The site on the sensory rhodopsin transducer posed an awkward chemical problem: its strands and loops were crowded with glutamates and aspartates and offered little nonpolar surface. Covering carboxylates strips them of water, a cost that any binder has to repay. All structures and binding outcomes here were computer predictions, and none was measured.

Target sequence: MTGKHTWAIPEGYIPEESTGPEPEMESHETVCVLNTTDEDATIELTCYFTDREPVGPYELTVPAERTRHFRFNELEDPEPIPKGEDFASVIESDVPVVCQHTRLDSRQAENALLTTMAHPGE

Starting nanobody: EVQLVESGGGLVQPGGSLRLSCAASGFTFSYHMMSWVRQAPGKGLEWIGRILSDGSTDYNPSLESLVTISRDNSKNTLYLQMNSLRAEDTATYYCARKIGRFRLEPSKSSYWGQGTTVTVSS

Predicted starting complex, target first:
């Protein structure tokens, strides 16, 4: 069985500015999710902050045998994730999935990219 | 349609043991994490624990010595074994397919059974 039900991404930051063509070059923070099961995955994402209560869940869906990429910039319900502030996230899925974190920082034309696998829980 | 049906409740003497069952249908049981939750008369919901698709378990620390959650994927059945029961364990016990440990309220992404009542009395 590929994947886990729980994941953590202890890093999060959405830069306020961007350069280059939008939307593809907009500075963003992304969680990438792979669902290799033959059932749709329903995911609850919770954001944690340095000095206030966690916010969530943000509900996400990944169809059976598909991948989806979710920009943190575009999450709105229950509330938008603030730009220019540190956060972290915990991801819980009803079926096992695989999670990856990426960032594009396009505040300068040279761009900065980072990526890592999310930390797997159980 | 997702269905969860609890059984095995009844009257038990203090110090006794009881095993509850939850029959699941309408989804691929083996992929899903499953939870037990209880509600004592006049009280709020109390999370008991969960079991993941790989069989690993996570329990409410205050109940960990009392309970064991197991599953039989070949029978689509979730179990709750309770030992050394006390009067305060009198409650309605619910089986649930839900994502988060901390979210106890019914939601569109959670499915609950009707509950089975356990009464601990001499």
């Amino acid at each position: 069985m590929t994947g886990k039900h729980t994941w953590a991404i202890p890093e999060g930051y959405i830069p306020e500015e961007s350069t280059g063509p939008e939307p593809e070059m907009e500075s963003h923070e992304t969680v990438c999710v792979l669902n290799t099961t033959d059932e749709d995955a329903t995911i609850e994402l919770t954001c944690y902050f340095t000095d206030r209560e966690p916010v969530g869940p943000y509900e996400l869906t990944v169809p059976a045998e598909r991948t989806r990429h979710f920009r943190f910039n575009e999450l709105e319900d229950p509330e938008p994730i603030p730009k220019g502030e540190d956060f972290a996230s915990v991801i819980e899925s009803d079926v096992p999935v695989v999670c990856q974190h990426t960032r594009l920082d396009s505040r300068q034309a040279e761009n900065a990219l980072l990526t890592t696998m999310a930390h797997p829980g159980e | 349609e997702v269905q969860l049906v609890e059984s095995g409740g009844g009257l038990v003497q203090p110090g006794g043991s009881l095993r509850l069952s939850c029959a699941a249908s309408g989804f691929t049981f083996s992929y899903h994490m499953m939870s037990w939750v209880r509600q004592a008369p006049g009280k709020g919901l109390e999370w008991i624990g969960r079991i993941l698709s790989d069989g690993s378990t996570d329990y409410n620390p205050s109940l960990e010595s009392l309970v064991t959650i197991s599953r039989d994927n070949s029978k689509n059945t979730l179990y709750l074994q309770m030992n050394s029961l006390r009067a305060e364990d009198t409650a309605t016990y619910y089986c649930a397919r839900k994502i988060g440990r901390f979210r106890l309220e019914p939601s569109k992404s959670s499915y609950w059974g009707q509950g089975t009542t356990v009464t601990v009395s001499s």

Numbering runs sequentially along each chain, following no antibody scheme. Initially, the binder's CDR1 lay against the target loops around E39 and D94, CDR2 reached H5, and CDR3 crossed the strands bearing E44 and E92.

## Mutant 1: S53E and D54L

In CDR2, S53 touched target M1 and hydrogen-bonded to H5, while binder D54 had no steady partner. Binding-wise, the mutant was predicted to be severely impaired. It could not be placed reliably, but glutamate may have been too long and too acidic to replace serine.

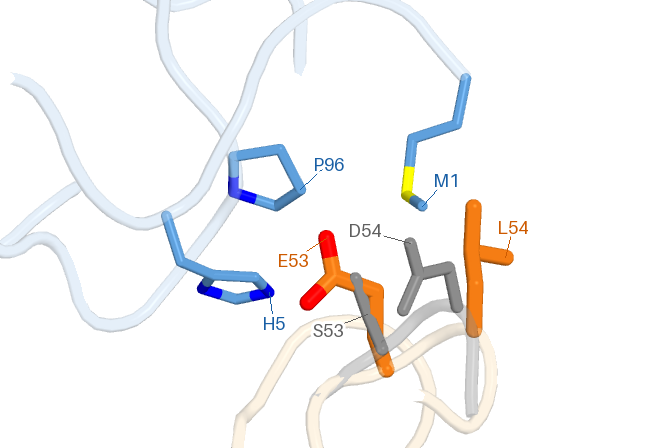
S53E and D54L overlaid on the earlier pose near target M1, H5 and P96, with old side chains gray, new ones orange and target residues blue. The close-ups each come from a single predicted structure, whose polar contacts are dashed; some don't hold up in repeat predictions, and the text doesn't count them.

## Mutant 2: H32R and G100K

H32 in CDR1 rested against target D94 and V95, and G100 in CDR3 grazed target E44 and E92. The modelled grip loosened sharply, and no dependable structure emerged. Positive charge would seem to suit this surface, but two long side chains may have lacked room.

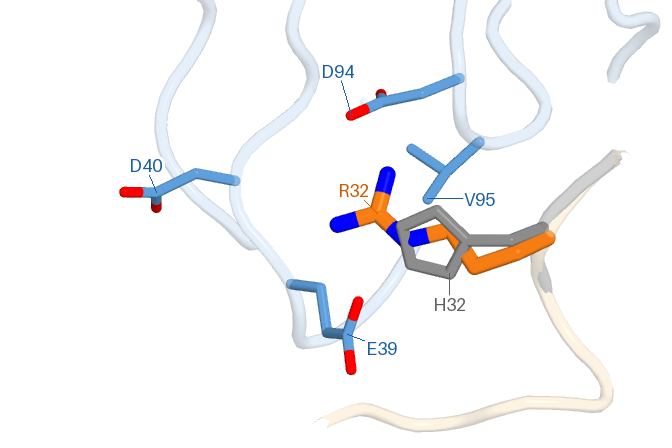
H32R overlaid on the earlier pose near target E39, D40, D94 and V95.

## Mutant 3: M33L and S56D

M33 in CDR1 leaned on target H5, and S56 in CDR2 brushed target E122. Together the swaps produced a predicted gain in binding, and this became the working design.

L33 lay against target D94 and made a backbone-to-backbone hydrogen bond with it, while binder Y31 gained contact with target M1. D56 sat near the like charge of target E122, so leucine seemed the likelier contributor, though neither swap was tested alone.

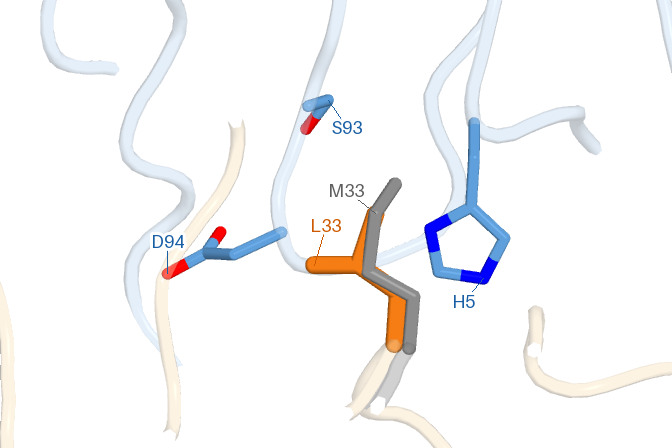
M33L with target H5, S93 and D94.

## Mutant 4: L33H and L52R

L33 held target D94, and L52 in CDR2 touched target H5. The expected effect on affinity was strongly detrimental. Without a trustworthy pose, contacts could not explain the loss or assign it to either swap.

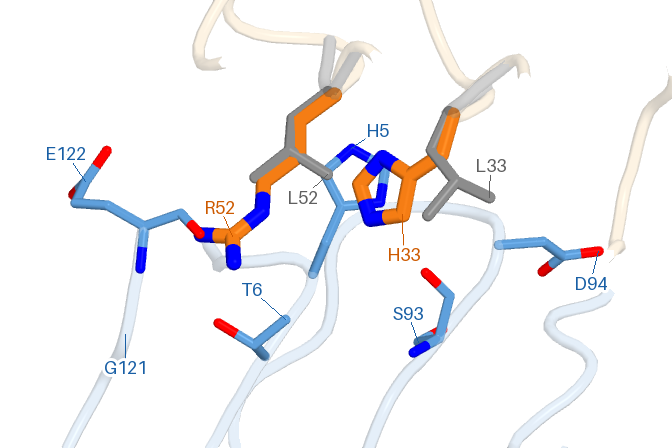
L33H and L52R overlaid on the earlier pose near target H5, T6, S93, D94, G121 and E122.

## Mutant 5: S53T and I99L

S53 hydrogen-bonded to target H5, while I99 in CDR3 covered target T42, I43, E44, E92 and D94. The pair seemed highly unfavorable to predicted binding.

T53 only skimmed target H5, and L99 left T42 and I43 while gaining S93. New bonds elsewhere, including a salt bridge from binder R97 to target D94, came with the loss of L33's backbone bond and binder R50's bridge to target E92. Threonine's extra methyl may have disturbed a close fit.

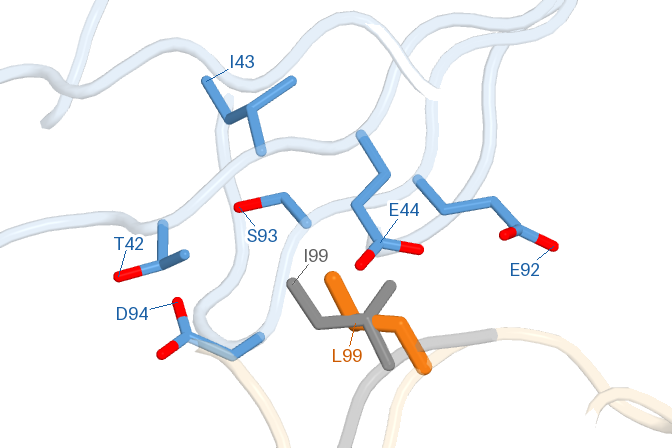
I99L with target T42, I43, E44, E92, S93 and D94.

## Mutant 6: R50S and S53G

In CDR2, R50 formed a salt bridge with target E92, and S53 bonded to target H5. Binding-wise, this mutant was computed to be much weaker. Its placement was uncertain, but removing both a countercharge and a hydroxyl plausibly cost CDR2 its hold.

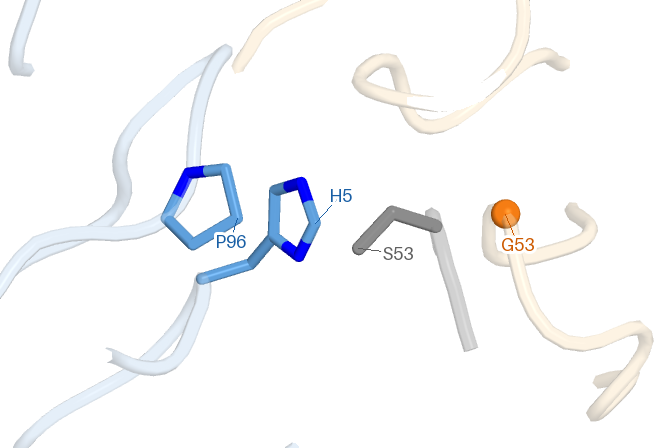
S53G with target H5 and P96.

## Mutant 7: F27Y and L33Y

In CDR1, F27 scarcely reached target E39, while L33 sat on target D94. The predicted grip slackened greatly, leaving no reliable pose. Tyrosine may have been too bulky at position 33, although F27Y could have shared the blame.

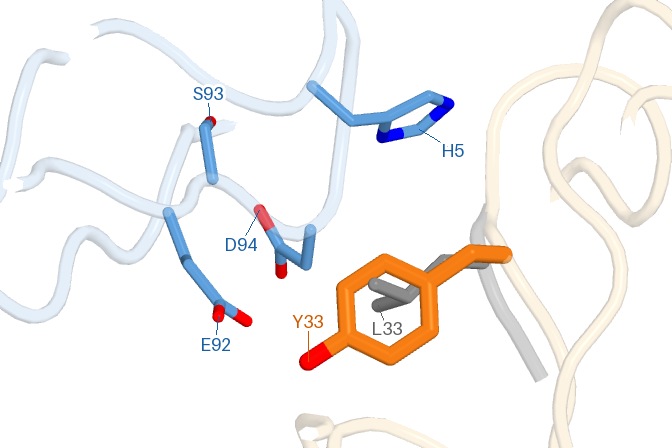
L33Y with target H5, E92, S93 and D94.

## Mutant 8: Y31K and H32L

Y31 in CDR1 lay across target M1, T37 and V95. Its neighbor H32 hydrogen-bonded to target E39 and touched D94 and V95. Introduced into the working design, the swaps produced a large predicted loss in binding. No convincing complex resulted, perhaps because both rings, with their flat surfaces and polar groups, were gone.

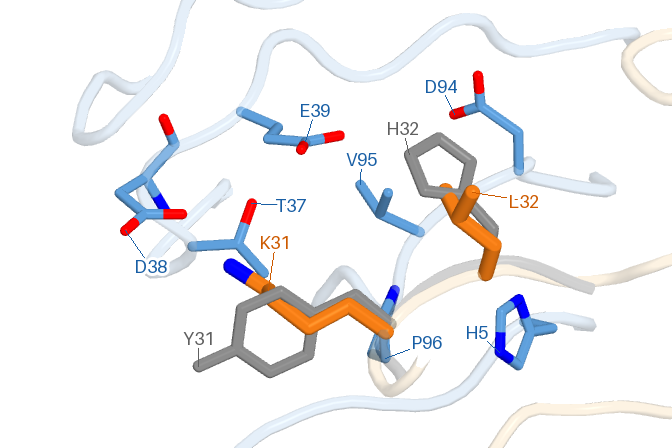
Y31K and H32L overlaid on the earlier pose near target H5, T37, D38, E39, D94, V95 and P96.

## Mutant 9: H32R and I99L

H32 spanned target E39, D94 and V95, and I99 covered the strands around target E44 and E92. The computed effect on affinity was detrimental.

R32 nevertheless formed salt bridges with target E39 and D94 and bonded to the backbone of D40, while L99 traded target T42 for S93. These contacts did not explain the loss, though the bridges may not have repaid the cost of shedding water.

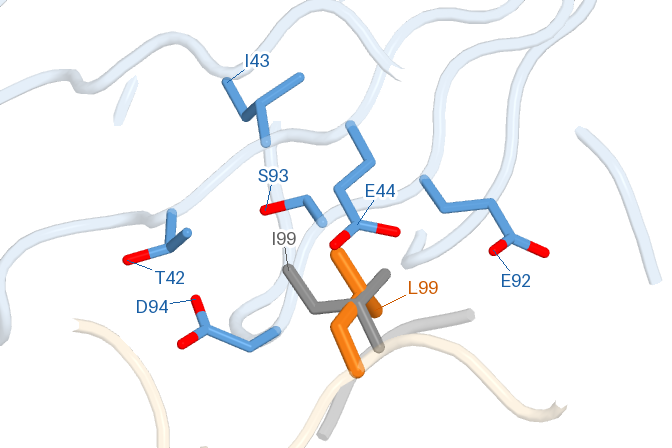
I99L among target T42, I43, E44, E92, S93 and D94.

## Mutant 10: F27H and S53L

F27 lay at the fringe of target E39, and S53 bonded to target H5. This pair appeared very unfavorable to modelled binding. No pose was dependable, but leucine lacks serine's hydroxyl and may have crowded target H5.

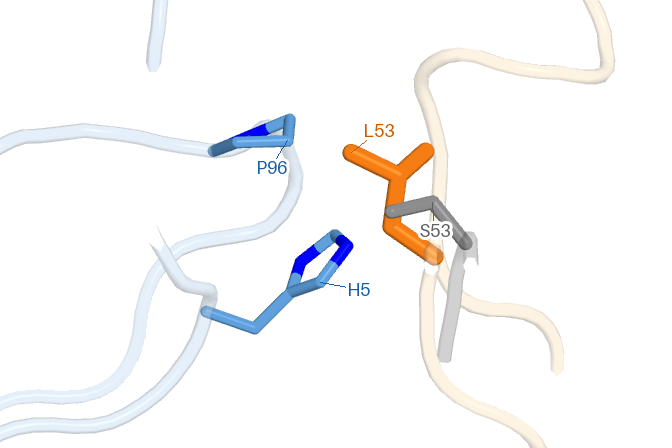
S53L overlaid on the earlier pose near target H5 and P96.

## Mutant 11: L33H and S109N

L33 had its backbone bond to target D94, and S109 in CDR3 hydrogen-bonded to target E59. Binding-wise, the mutant was predicted to be improved, and both swaps joined S56D in the working design.

H33 settled against target H5, and N109 touched target T42 and bonded to E44. Binder Y31 gained a backbone hydrogen bond with target H5, H32 bonded to the backbone of target D94, and R50 switched from target E92 to E122. This polar network may have outweighed the packing lost by H32 and L52. Since histidine was tolerated here, L52R became the likelier culprit in mutant 4.

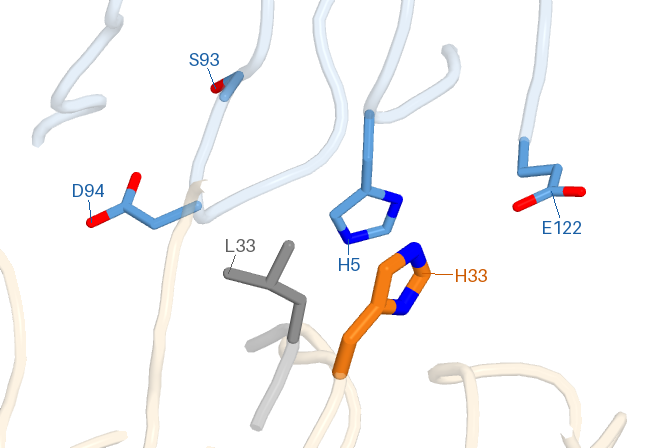
L33H with target H5, S93, D94 and E122.

## Mutant 12: H33L and E105R

H33 rested on target H5, while E105 in CDR3 had no lasting contact. The predicted grip loosened.

L33 regained target D94, and R105 found no partner. Binder R50 returned to target E92, H32 lost its bond to the D94 backbone, and K108 lost a salt bridge to target E59. This partial reversal suggested that histidine supported the newer network, although E105R could also have mattered.

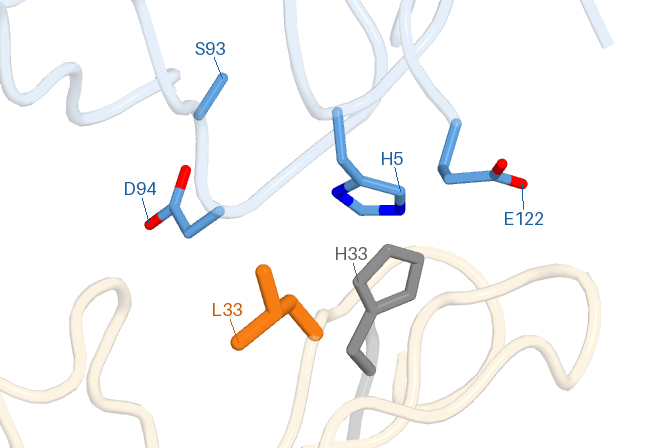
H33L with target H5, S93, D94 and E122.

## Mutant 13: K98F and I99L

In CDR3, K98 made no steady contact, and I99 touched target T42, E44, E92 and D94. Placed in the working design, the swaps produced a computed gain in binding and were kept.

F98 stayed clear of the target, and L99 retained target T42, E44 and E92 but left D94. Contacts offered no clear explanation. I99L had appeared in two losing mutants, so F98 or the previously kept swaps may have reshaped the loop around it.

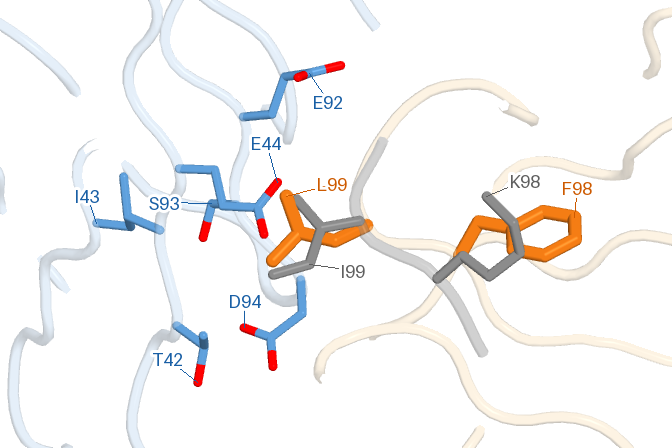
K98F and I99L with target T42, I43, E44, E92, S93 and D94.

## Mutant 14: R103T and N109S

R103 in CDR3 now formed a salt bridge with target E92, and N109 bonded to target E44. The expected effect on affinity was severely detrimental.

S109 preserved the bond to target E44, but T103 lost touch with the target, and binder H33 lost a bond to the backbone of target E122. The missing salt bridge was the likeliest cause, though it was not isolated.

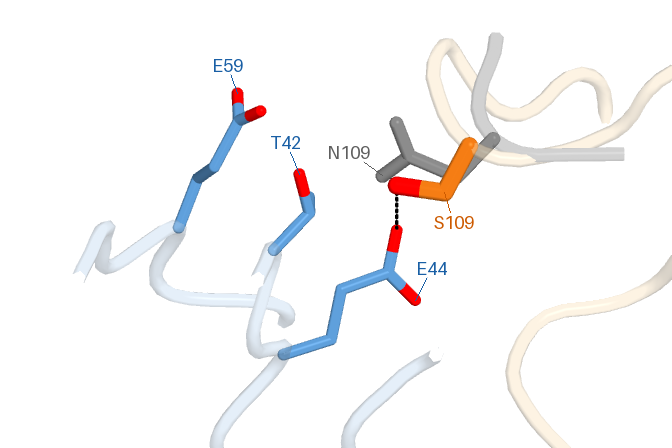
N109S with target T42, E44 and E59.

## Mutant 15: Y31R and L99M

Y31 covered target M1, T37, E39 and V95 and bonded to H5 and D38, while L99 touched target T42, E44 and E92. The pair seemed strongly unfavorable to predicted binding.

R31 formed salt bridges with target D38 and E39 but gave up M1 and V95. M99 left target T42 and added I43, S93 and D94. Binder T28 and H32 each lost hydrogen bonding to target E39. Charge pairing probably substituted poorly for the ring's packing, though methionine may have contributed.

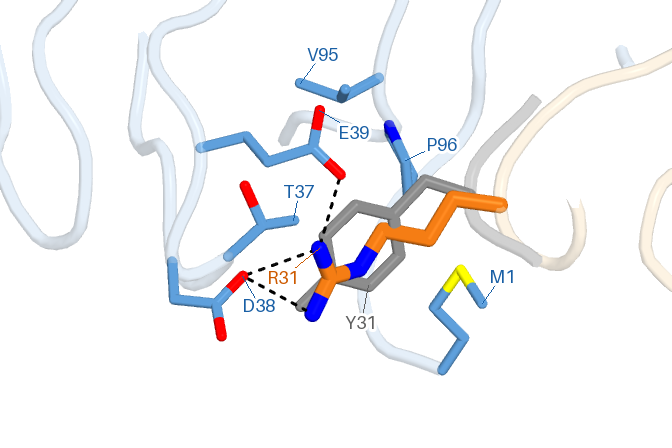
Y31R with target M1, T37, D38, E39, V95 and P96.

## The resulting design

Mutant 13 was the best overall, with predicted binding far better than the start. It carried M33H, S56D, K98F, I99L and S109N.

Final sequence: EVQLVESGGGLVQPGGSLRLSCAASGFTFSYHHMSWVRQAPGKGLEWIGRILSDGDTDYNPSLESLVTISRDNSKNTLYLQMNSLRAEDTATYYCARFLGRFRLEPSKNSYWGQGTTVTVSS

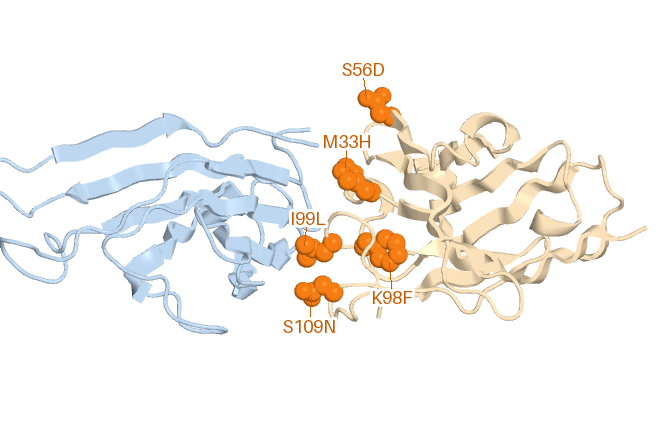
The final complex, with the target pale blue, the binder pale orange and side chains that differ from the start as orange spheres.

## What the target wants

Because swaps came in pairs, preferences at single positions remained inferences. In CDR1, the predictions favored rings that both pack and hydrogen-bond: Y31 over target T37 and V95, H32 between target E39 and D94, and H33 against target H5, supported by T28 bonding to target E39. In CDR3 they favored a branched aliphatic residue at 99, near target T42, and a small polar one at 109, facing target E44. Binder arginines 50, 97 and 103 paired with target E122, D94 and E92, respectively.

The predictions disfavored mutants that removed R50 or R103, replaced the rings at 31 or 32, or put tyrosine at 33. Every mutant replacing S53 also fared badly, although that serine had no steady contact in the final complex. Despite the site's acidity, every mutant adding arginine or lysine lost predicted binding, so the favored course was to keep the established salt bridges and refine the fit with neutral side chains.